The target was a HotDog ACOT-type domain-containing protein from a Gammaproteobacteria bacterium.

Target sequence: MNTPTSLPKDRQPTIRVLPMPADTNAAGDVFGGWLMSQVDIAGSIEAHRYTNTRVVTIAVQEFLFLNPVFIGDLVSLYTEIVHVGNTSIRIKIEGYAQRQRGSEETHKVTEAQITYVAIDEERRPCSIKPTINKT

Starting nanobody, numbered sequentially along the chain: EVQLVESGGGLVQAGESLRLSCAASGSISNIYLMGWYRQPPGKQREGVAAILVNGNINYAESVKGRFAISKANAKNTVYLQMNSLRPEDTAVYYCKVYARSRWYWGQGTQVTVSS

Co-folded model of the target and the binder:
Amino acid sequence: MNTPTSLPKDRQPTIRVLPMPADTNAAGDVFGGWLMSQVDIAGSIEAHRYTNTRVVTIAVQEFLFLNPVFIGDLVSLYTEIVHVGNTSIRIKIEGYAQRQRGSEETHKVTEAQITYVAIDEERRPCSIKPTINKT
Amino acid sequence: EVQLVESGGGLVQAGESLRLSCAASGSISNIYLMGWYRQPPGKQREGVAAILVNGNINYAESVKGRFAISKANAKNTVYLQMNSLRPEDTAVYYCKVYARSRWYWGQGTQVTVSS
Repeated sequence: MNTPTSLPKDRQPTIRVLPMPADTNAAGDVFGGWLMSQVDIAGSIEAHRYTNTRVVTIAVQEFLFLNPVFIGDLVSLYTEIVHVGNTSIRIKIEGYAQRQRGSEETHKVTEAQITYVAIDEERRPCSIKPTINKT
Repeated sequence: EVQLVESGGGLVQAGESLRLSCAASGSISNIYLMGWYRQPPGKQREGVAAILVNGNINYAESVKGRFAISKANAKNTVYLQMNSLRPEDTAVYYCKVYARSRWYWGQGTQVTVSS
């Protein structure tokens, strides 16, 4: 789990972000809750991109904290659709931290799968429709 | 690597029909979305129709009721049936798929509708 790696090749991250000092304890360790929130945001972006519909998080599967995140890390989150149901979509999120804002080694910090449900204006589950508006 | 090959384009008269095909080949697993885009002469590319792996479909308003998208899962092929064609449907039509965490585009097929 603590083995250095590289960013996924041939893919663009859904989110690239720096943790803020307020997101850390006194030793500079980034709170797990911050990482969880970034993972959920990334997953919801991917889900909305393909459904063009409001989505809500209904389940978090296999959320792994693989390596710590520290102040000074550049965090990149990559997303991939892994299942599409009638009203639900499951997204795999992989997170990487590049130490010293990318000047040092890279570690995989998280892997998760999150299920989102498309909802209508009355917050009821609705059928997912594909987007056609953009690339 | 995924390769997309469009076919079925051509020159037709207004009111006639064409059927476009897009066959996906290569390292293809779990194609989640397939769709058709078009680029009219001198204009930007615009979406036409898309189908999700679950069968749900969306159409551009300008083609609803005239065009029908479908797929043959066993052949990794998506089709666009274009009925009641109009001169404004003249464009290069592109297949687009989402697979392996990426979007892939075909090379395009020309559709020309004369009055």

Nothing was measured experimentally; all structures and binding effects were computational predictions.

The first mutant changed Leu33 to Val in the binder's CDR1, and predicted affinity was essentially unchanged. Leucine had rested against target Pro130, whereas the shorter valine only grazed it, so that contact probably contributed little. The starting sequence remained the working design.

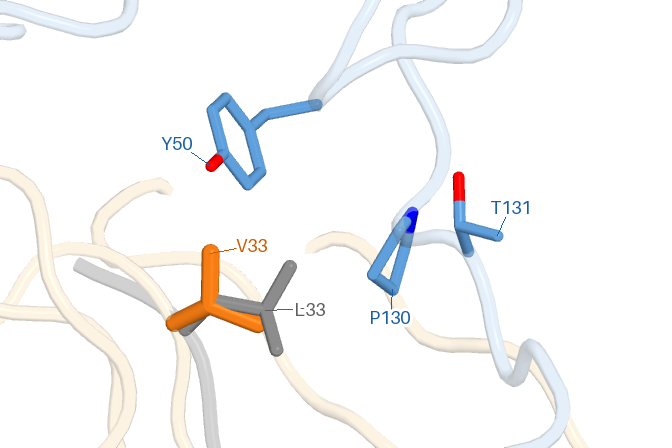
Leu33 to Val, with the old side chain in gray, the new one in orange, and target Tyr50, Pro130 and Thr131 in blue. Only one of the repeated predictions is pictured each time, with dashes for its possible hydrogen bonds; the text goes by what most predictions agree on, which may be fewer bonds.

The next mutant combined Asn56 to Ile in CDR2 with Tyr98 to Met and Ser101 to His in CDR3, and it ranked lower. Asn56 had lain against target Ile128 and hydrogen-bonded to its backbone. Tyr98 had bonded to target Glu46 and touched Tyr50 and Ile81, while Ser101 had met target Glu80. The mutant could not be placed reliably on the target, and no single swap could be blamed.

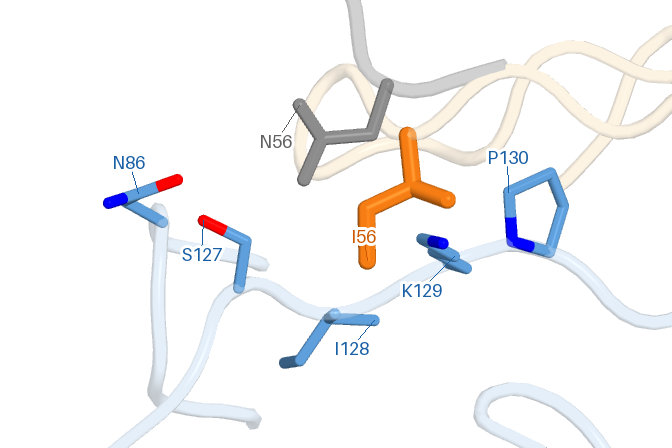
Asn56 to Ile, overlaid on the working design's pose, with target Asn86 and Ser127 through Pro130.

Asn56 to Ile was then tried alone, and predicted affinity decreased. Again there was no dependable pose. Isoleucine's side chain cannot form hydrogen bonds, so losing the link to the backbone of target Ile128 was a likely cause. This swap was enough to incur a penalty, though that did not clear its earlier companions.

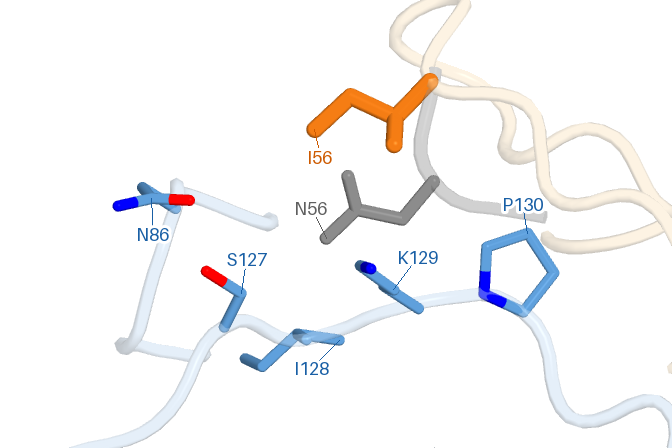
Asn56 to Ile beside target Asn86, Ser127, Ile128, Lys129 and Pro130.

Swapping Val53 to Ala in CDR2 weakened the modelled interaction. Valine had made a nonpolar contact with target Val84. The mutant's placement was uncertain, but alanine's lone methyl group may have been too short to cover that hydrophobic spot.

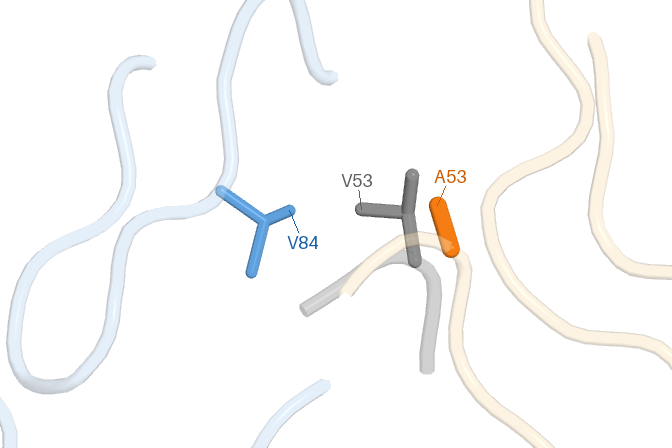
Val53 to Ala beside target Val84.

Leu52 to Phe, also in CDR2, gave a predicted loss. Leucine had nestled against Ile128, Lys129 and Pro130 in a target loop, and no trustworthy arrangement emerged for phenylalanine. Both side chains are hydrophobic, which suggested a problem of shape, with a broad, rigid ring fitting poorly where a branched chain had sat.

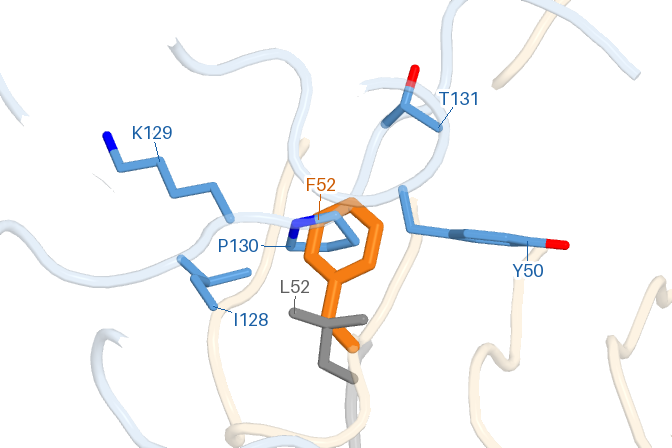
Leu52 to Phe, superimposed on the working design's pose, with target Tyr50 and Ile128 through Thr131.

With Tyr32 to Leu in CDR1, predicted affinity increased. Tyrosine had lain against target Ile81 and Val82 and hydrogen-bonded to the Val82 backbone. Leucine kept the contact with Ile81, on a strand, and also reached Tyr50 on a target helix, touching it and forming a hydrogen bond through its own backbone.

Elsewhere, binder Asn54 gained a bond to the backbone of target Ile128, and binder Asn56 gained a bond to target Asn86 and contact with Lys129. Binder Leu33 left target Pro130, and the bonds from binder Tyr98 to target Glu46 and binder Trp103 to target Tyr50 disappeared. The smaller side chain may have let CDR2 settle more closely. This mutant became the working design.

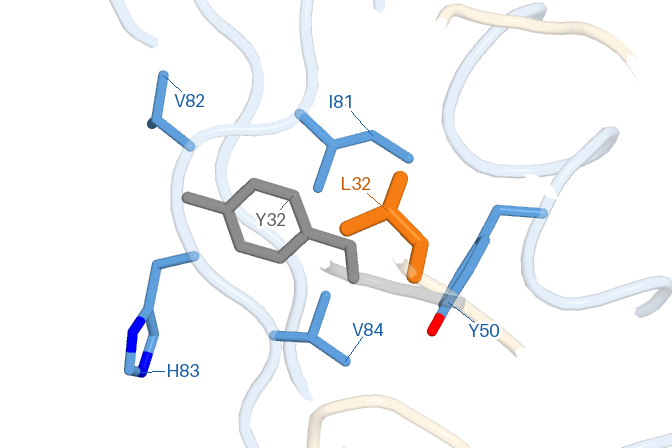
Tyr32 to Leu with target Tyr50 and Ile81 through Val84.

A CDR2 mutant carrying Asn54 to Asp, Ile57 to Ala and Tyr59 to Trp ranked far lower. Asn54 had touched target Val84 and hydrogen-bonded to the backbones of Gly85 and Ile128. Binder Ile57 and Tyr59 had only brushed target Pro130 and Ile132, respectively. Aspartate lacks asparagine's side-chain hydrogen-bond donor, making it a plausible culprit, but the swaps were not separated and the complex was too uncertain to interpret.

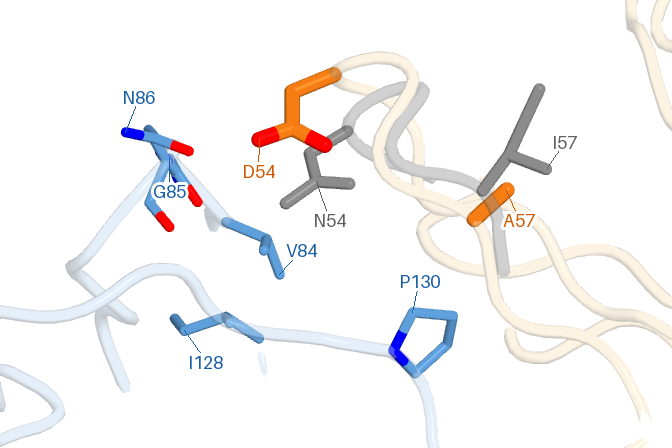
Asn54 to Asp and Ile57 to Ala with target Val84, Gly85, Asn86, Ile128 and Pro130.

Asn54 to Arg, on its own, caused a large predicted loss and left no reliable binding geometry. The compact amide had bridged target loops at Gly85 and Ile128. Arginine can also donate hydrogen bonds, but its long, charged side chain probably could not deliver them within the same space.

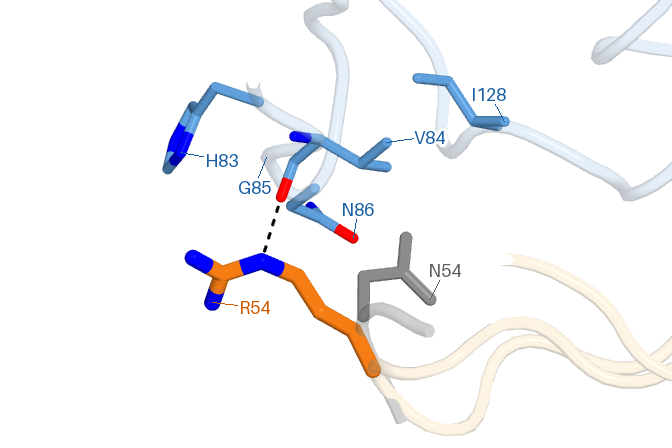
Asn54 to Arg with target His83 through Asn86 and Ile128.

After the CDR2 swap Asn58 to Asp, the modelled interaction got weaker. Asparagine had hydrogen-bonded to the backbone of target Pro130 and touched both Pro130 and Ile132. Aspartate retained only the packing against Pro130, and binder Asn56 lost its bond to target Asn86. A proline backbone offers a carbonyl acceptor but no NH donor, so removing the binder's amide donor likely explained the loss.

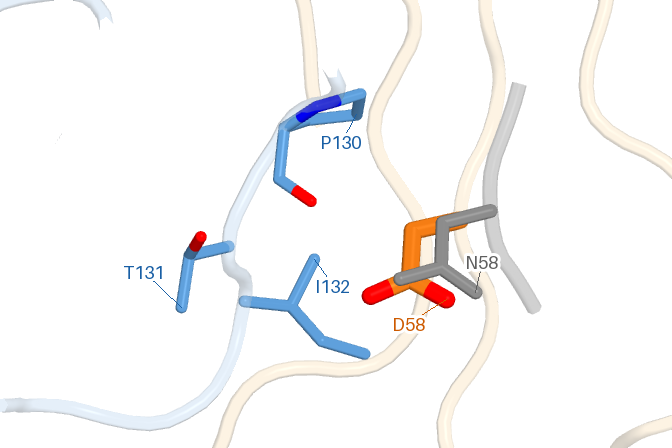
Asn58 to Asp beside target Pro130, Thr131 and Ile132.

Asn56 to Asp, Lys96 to Asn and Ser101 to Arg were introduced together, and predicted affinity decreased sharply. Asn56 had bonded to target Asn86 and the Ile128 backbone while touching Lys129. In CDR3, Lys96 had bonded to the backbone of target Thr135, and Ser101 had scarcely reached target Glu46. Disrupted hydrogen bonds or arginine's bulk could have contributed, but the mutant yielded no credible pose and the causes stayed entangled.

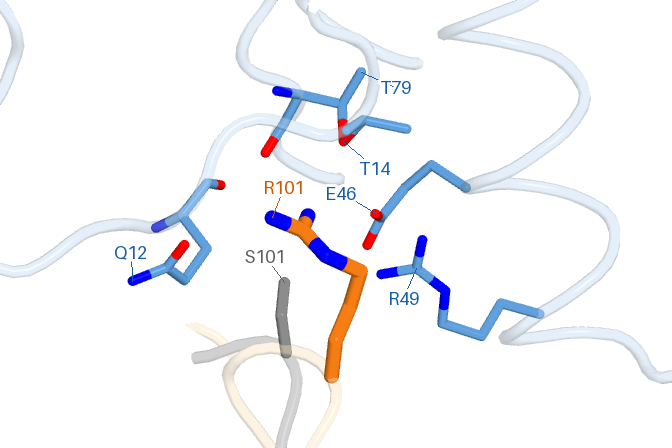
Ser101 to Arg, overlaid on the working design's pose, with target Gln12, Thr14, Glu46, Arg49 and Thr79.

The Tyr98 to Phe mutant ranked lower. Both rings leaned against target Tyr50, and the tyrosine's earlier hydrogen bond to target Glu46 was already absent from the working design. The contacts did not explain why removing the hydroxyl mattered.

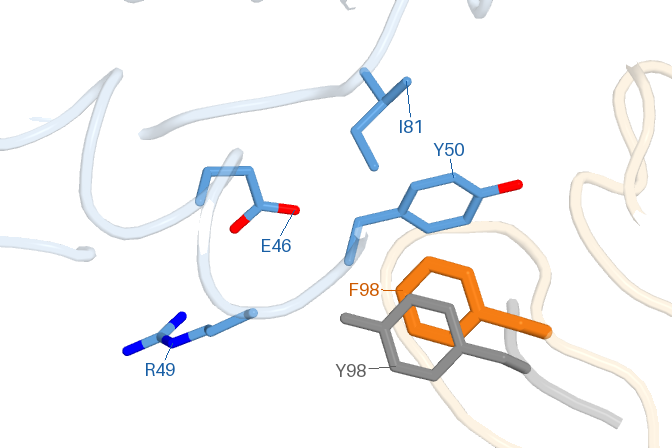
Tyr98 to Phe with target Glu46, Arg49, Tyr50 and Ile81.

At the same position, Tyr98 to Lys produced a large predicted gain. The ring's contact with target Tyr50 was lost and lysine found no consistent partner, but nearby binder Arg100 formed a salt bridge with target Glu80. The benefit may therefore have been indirect: a flexible chain, unlike either aromatic ring, could have allowed CDR3 to bring those opposite charges together. Lys98 joined Leu32 in the working design.

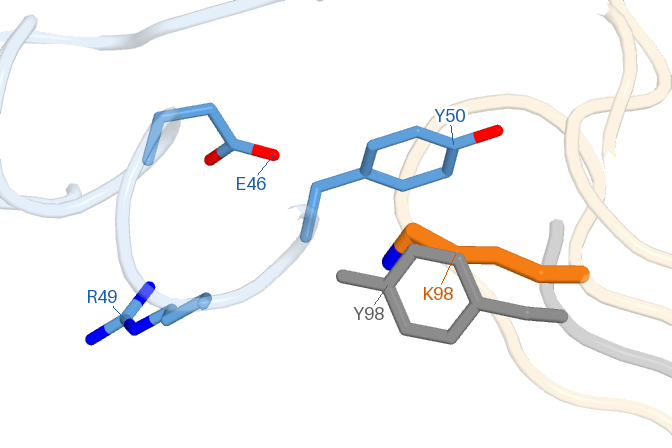
Tyr98 to Lys with target Glu46, Arg49 and Tyr50.

Leu52 to Tyr made the modelled interaction much weaker. By this stage leucine touched target Tyr50 as well as Ile128, Lys129 and Pro130, spanning helix and loop. Like phenylalanine before it, tyrosine left the binder without a well-defined placement, supporting the inference that this site had little room for an aromatic ring.

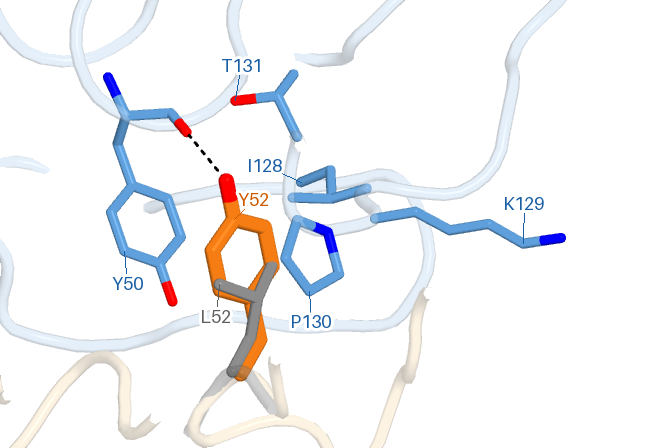
Leu52 to Tyr with target Tyr50 and Ile128 through Thr131.

Changing Leu32 to Phe decreased predicted affinity greatly. Phenylalanine lay along target Ile81, Val82, His83 and Val84, giving up leucine's packing and backbone hydrogen bond with target Tyr50. Binder Leu52 also lost Tyr50, and the bonds from binder Asn30 to the target Ile81 backbone and binder Asn56 to target Asn86 vanished.

Binder Lys98 gained a salt bridge with target Glu46, plus a hydrogen bond and packing with Tyr50, yet these did not compensate. Like the original tyrosine, the ring at position 32 seemed to favor the strand at the expense of the wider fit.

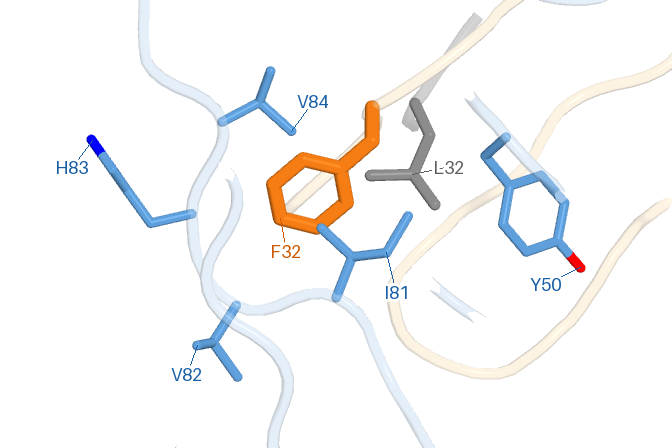
Leu32 to Phe with target Tyr50 and Ile81 through Val84.

A mutant combining Leu33 to Met in CDR1 with Ala99 to Val and Trp103 to Tyr in CDR3 ranked higher. None of these positions held a persistent target contact before or after, although binder Lys98 now rested against target Tyr50. An adjustment of the binder's loops was possible, but the contacts did not reveal which swap helped. All three were carried into the working design.

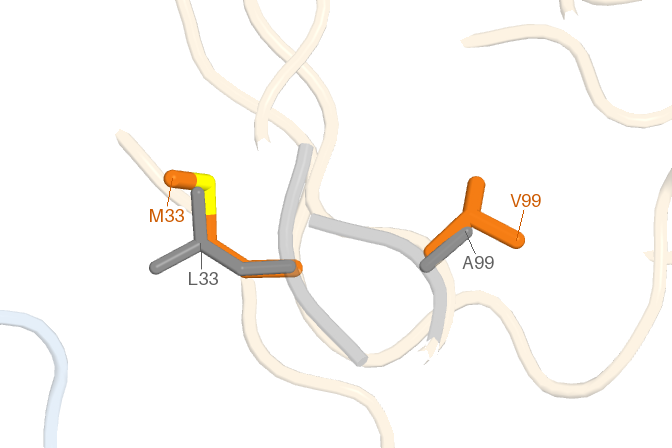
Leu33 to Met and Ala99 to Val, with no target residue near enough to be drawn.

Asn54 to Leu brought a large predicted loss. Leucine touched target Gly85 but lacked asparagine's contact with Val84 and its bonds to the Gly85 and Ile128 backbones. Binder Leu52 and Asn56 also lost contact with target Lys129. Since leucine is roughly asparagine's size, this result and the arginine swap together suggested that the site needed both compactness and hydrogen bonding.

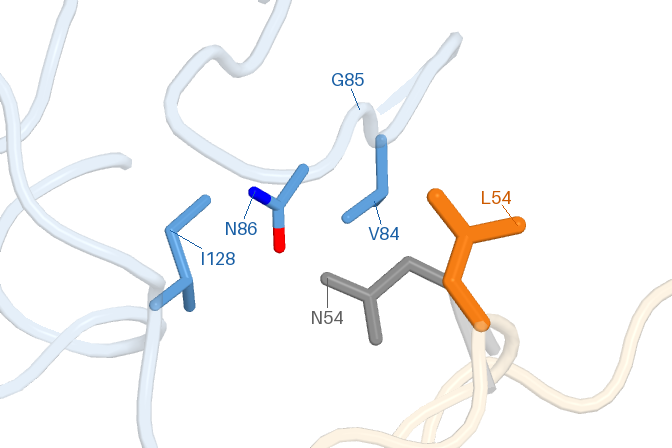
Asn54 to Leu with target Val84, Gly85, Asn86 and Ile128.

With Leu32 to Ile, Asn54 to Arg and Asn58 to Ser combined, the modelled interaction became far weaker. Leu32 had engaged target Tyr50 and Ile81, Asn54 had bridged target Gly85 and Ile128, and Asn58 had held target Pro130 and Ile132. No convincing pose was found. Arginine at position 54 had already been costly alone and might have sufficed here, so the effects of the other swaps remained unknown.

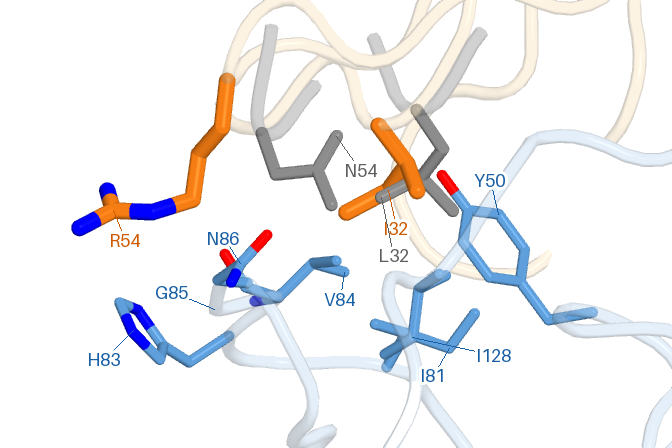
Asn54 to Arg and Leu32 to Ile with target Tyr50, Ile81, His83 through Asn86, and Ile128.

The best design overall carried Tyr32 to Leu, Leu33 to Met, Tyr98 to Lys, Ala99 to Val and Trp103 to Tyr. It ranked far higher than the starting nanobody, and its interface was predicted with confidence.

Final sequence: EVQLVESGGGLVQAGESLRLSCAASGSISNILMMGWYRQPPGKQREGVAAILVNGNINYAESVKGRFAISKANAKNTVYLQMNSLRPEDTAVYYCKVKVRSRYYWGQGTQVTVSS

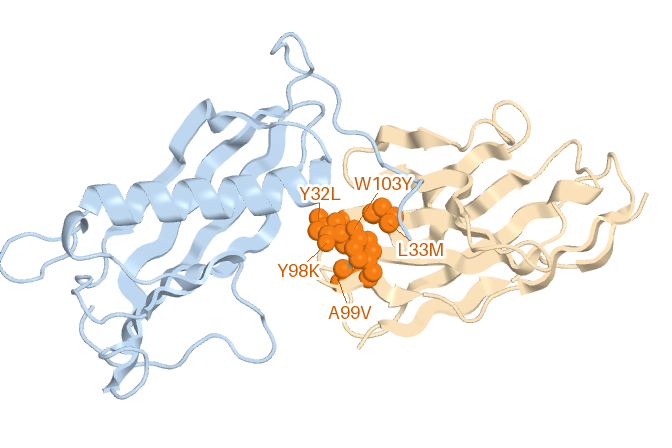
The whole final complex, with the target in pale blue, the binder in pale orange and the side chains that differ from the start as orange spheres.

Against this target, the predictions favored a CDR2 that met loop backbone with short, neutral amides. Binder Asn54 bonded to target Gly85 and Ile128, Asn56 to target Ile128 and Asn86, and Asn58 to target Pro130. Around them, medium-sized aliphatic side chains were preferred: Leu32 against target Tyr50 and Ile81, Leu52 between target Tyr50 and the Ile128 to Pro130 stretch, and Val53 against target Val84. Binder Asn30, Tyr37 and Ala50 contacted target Ile81, Thr135 and Pro130, respectively, but were never varied.

In CDR3, the predictions favored lysine over an aromatic ring at position 98, accompanied by a salt bridge from binder Arg100 to target Glu80, even though Arg100 also sat near the like charge of target Arg11. Binder Met33, Val99 and Tyr103 were supported only as a group. The changes to avoid, by these predictions, were aromatic rings at binder positions 32 and 52, trimming position 53 to alanine, and replacing the CDR2 asparagines with hydrophobic or charged side chains.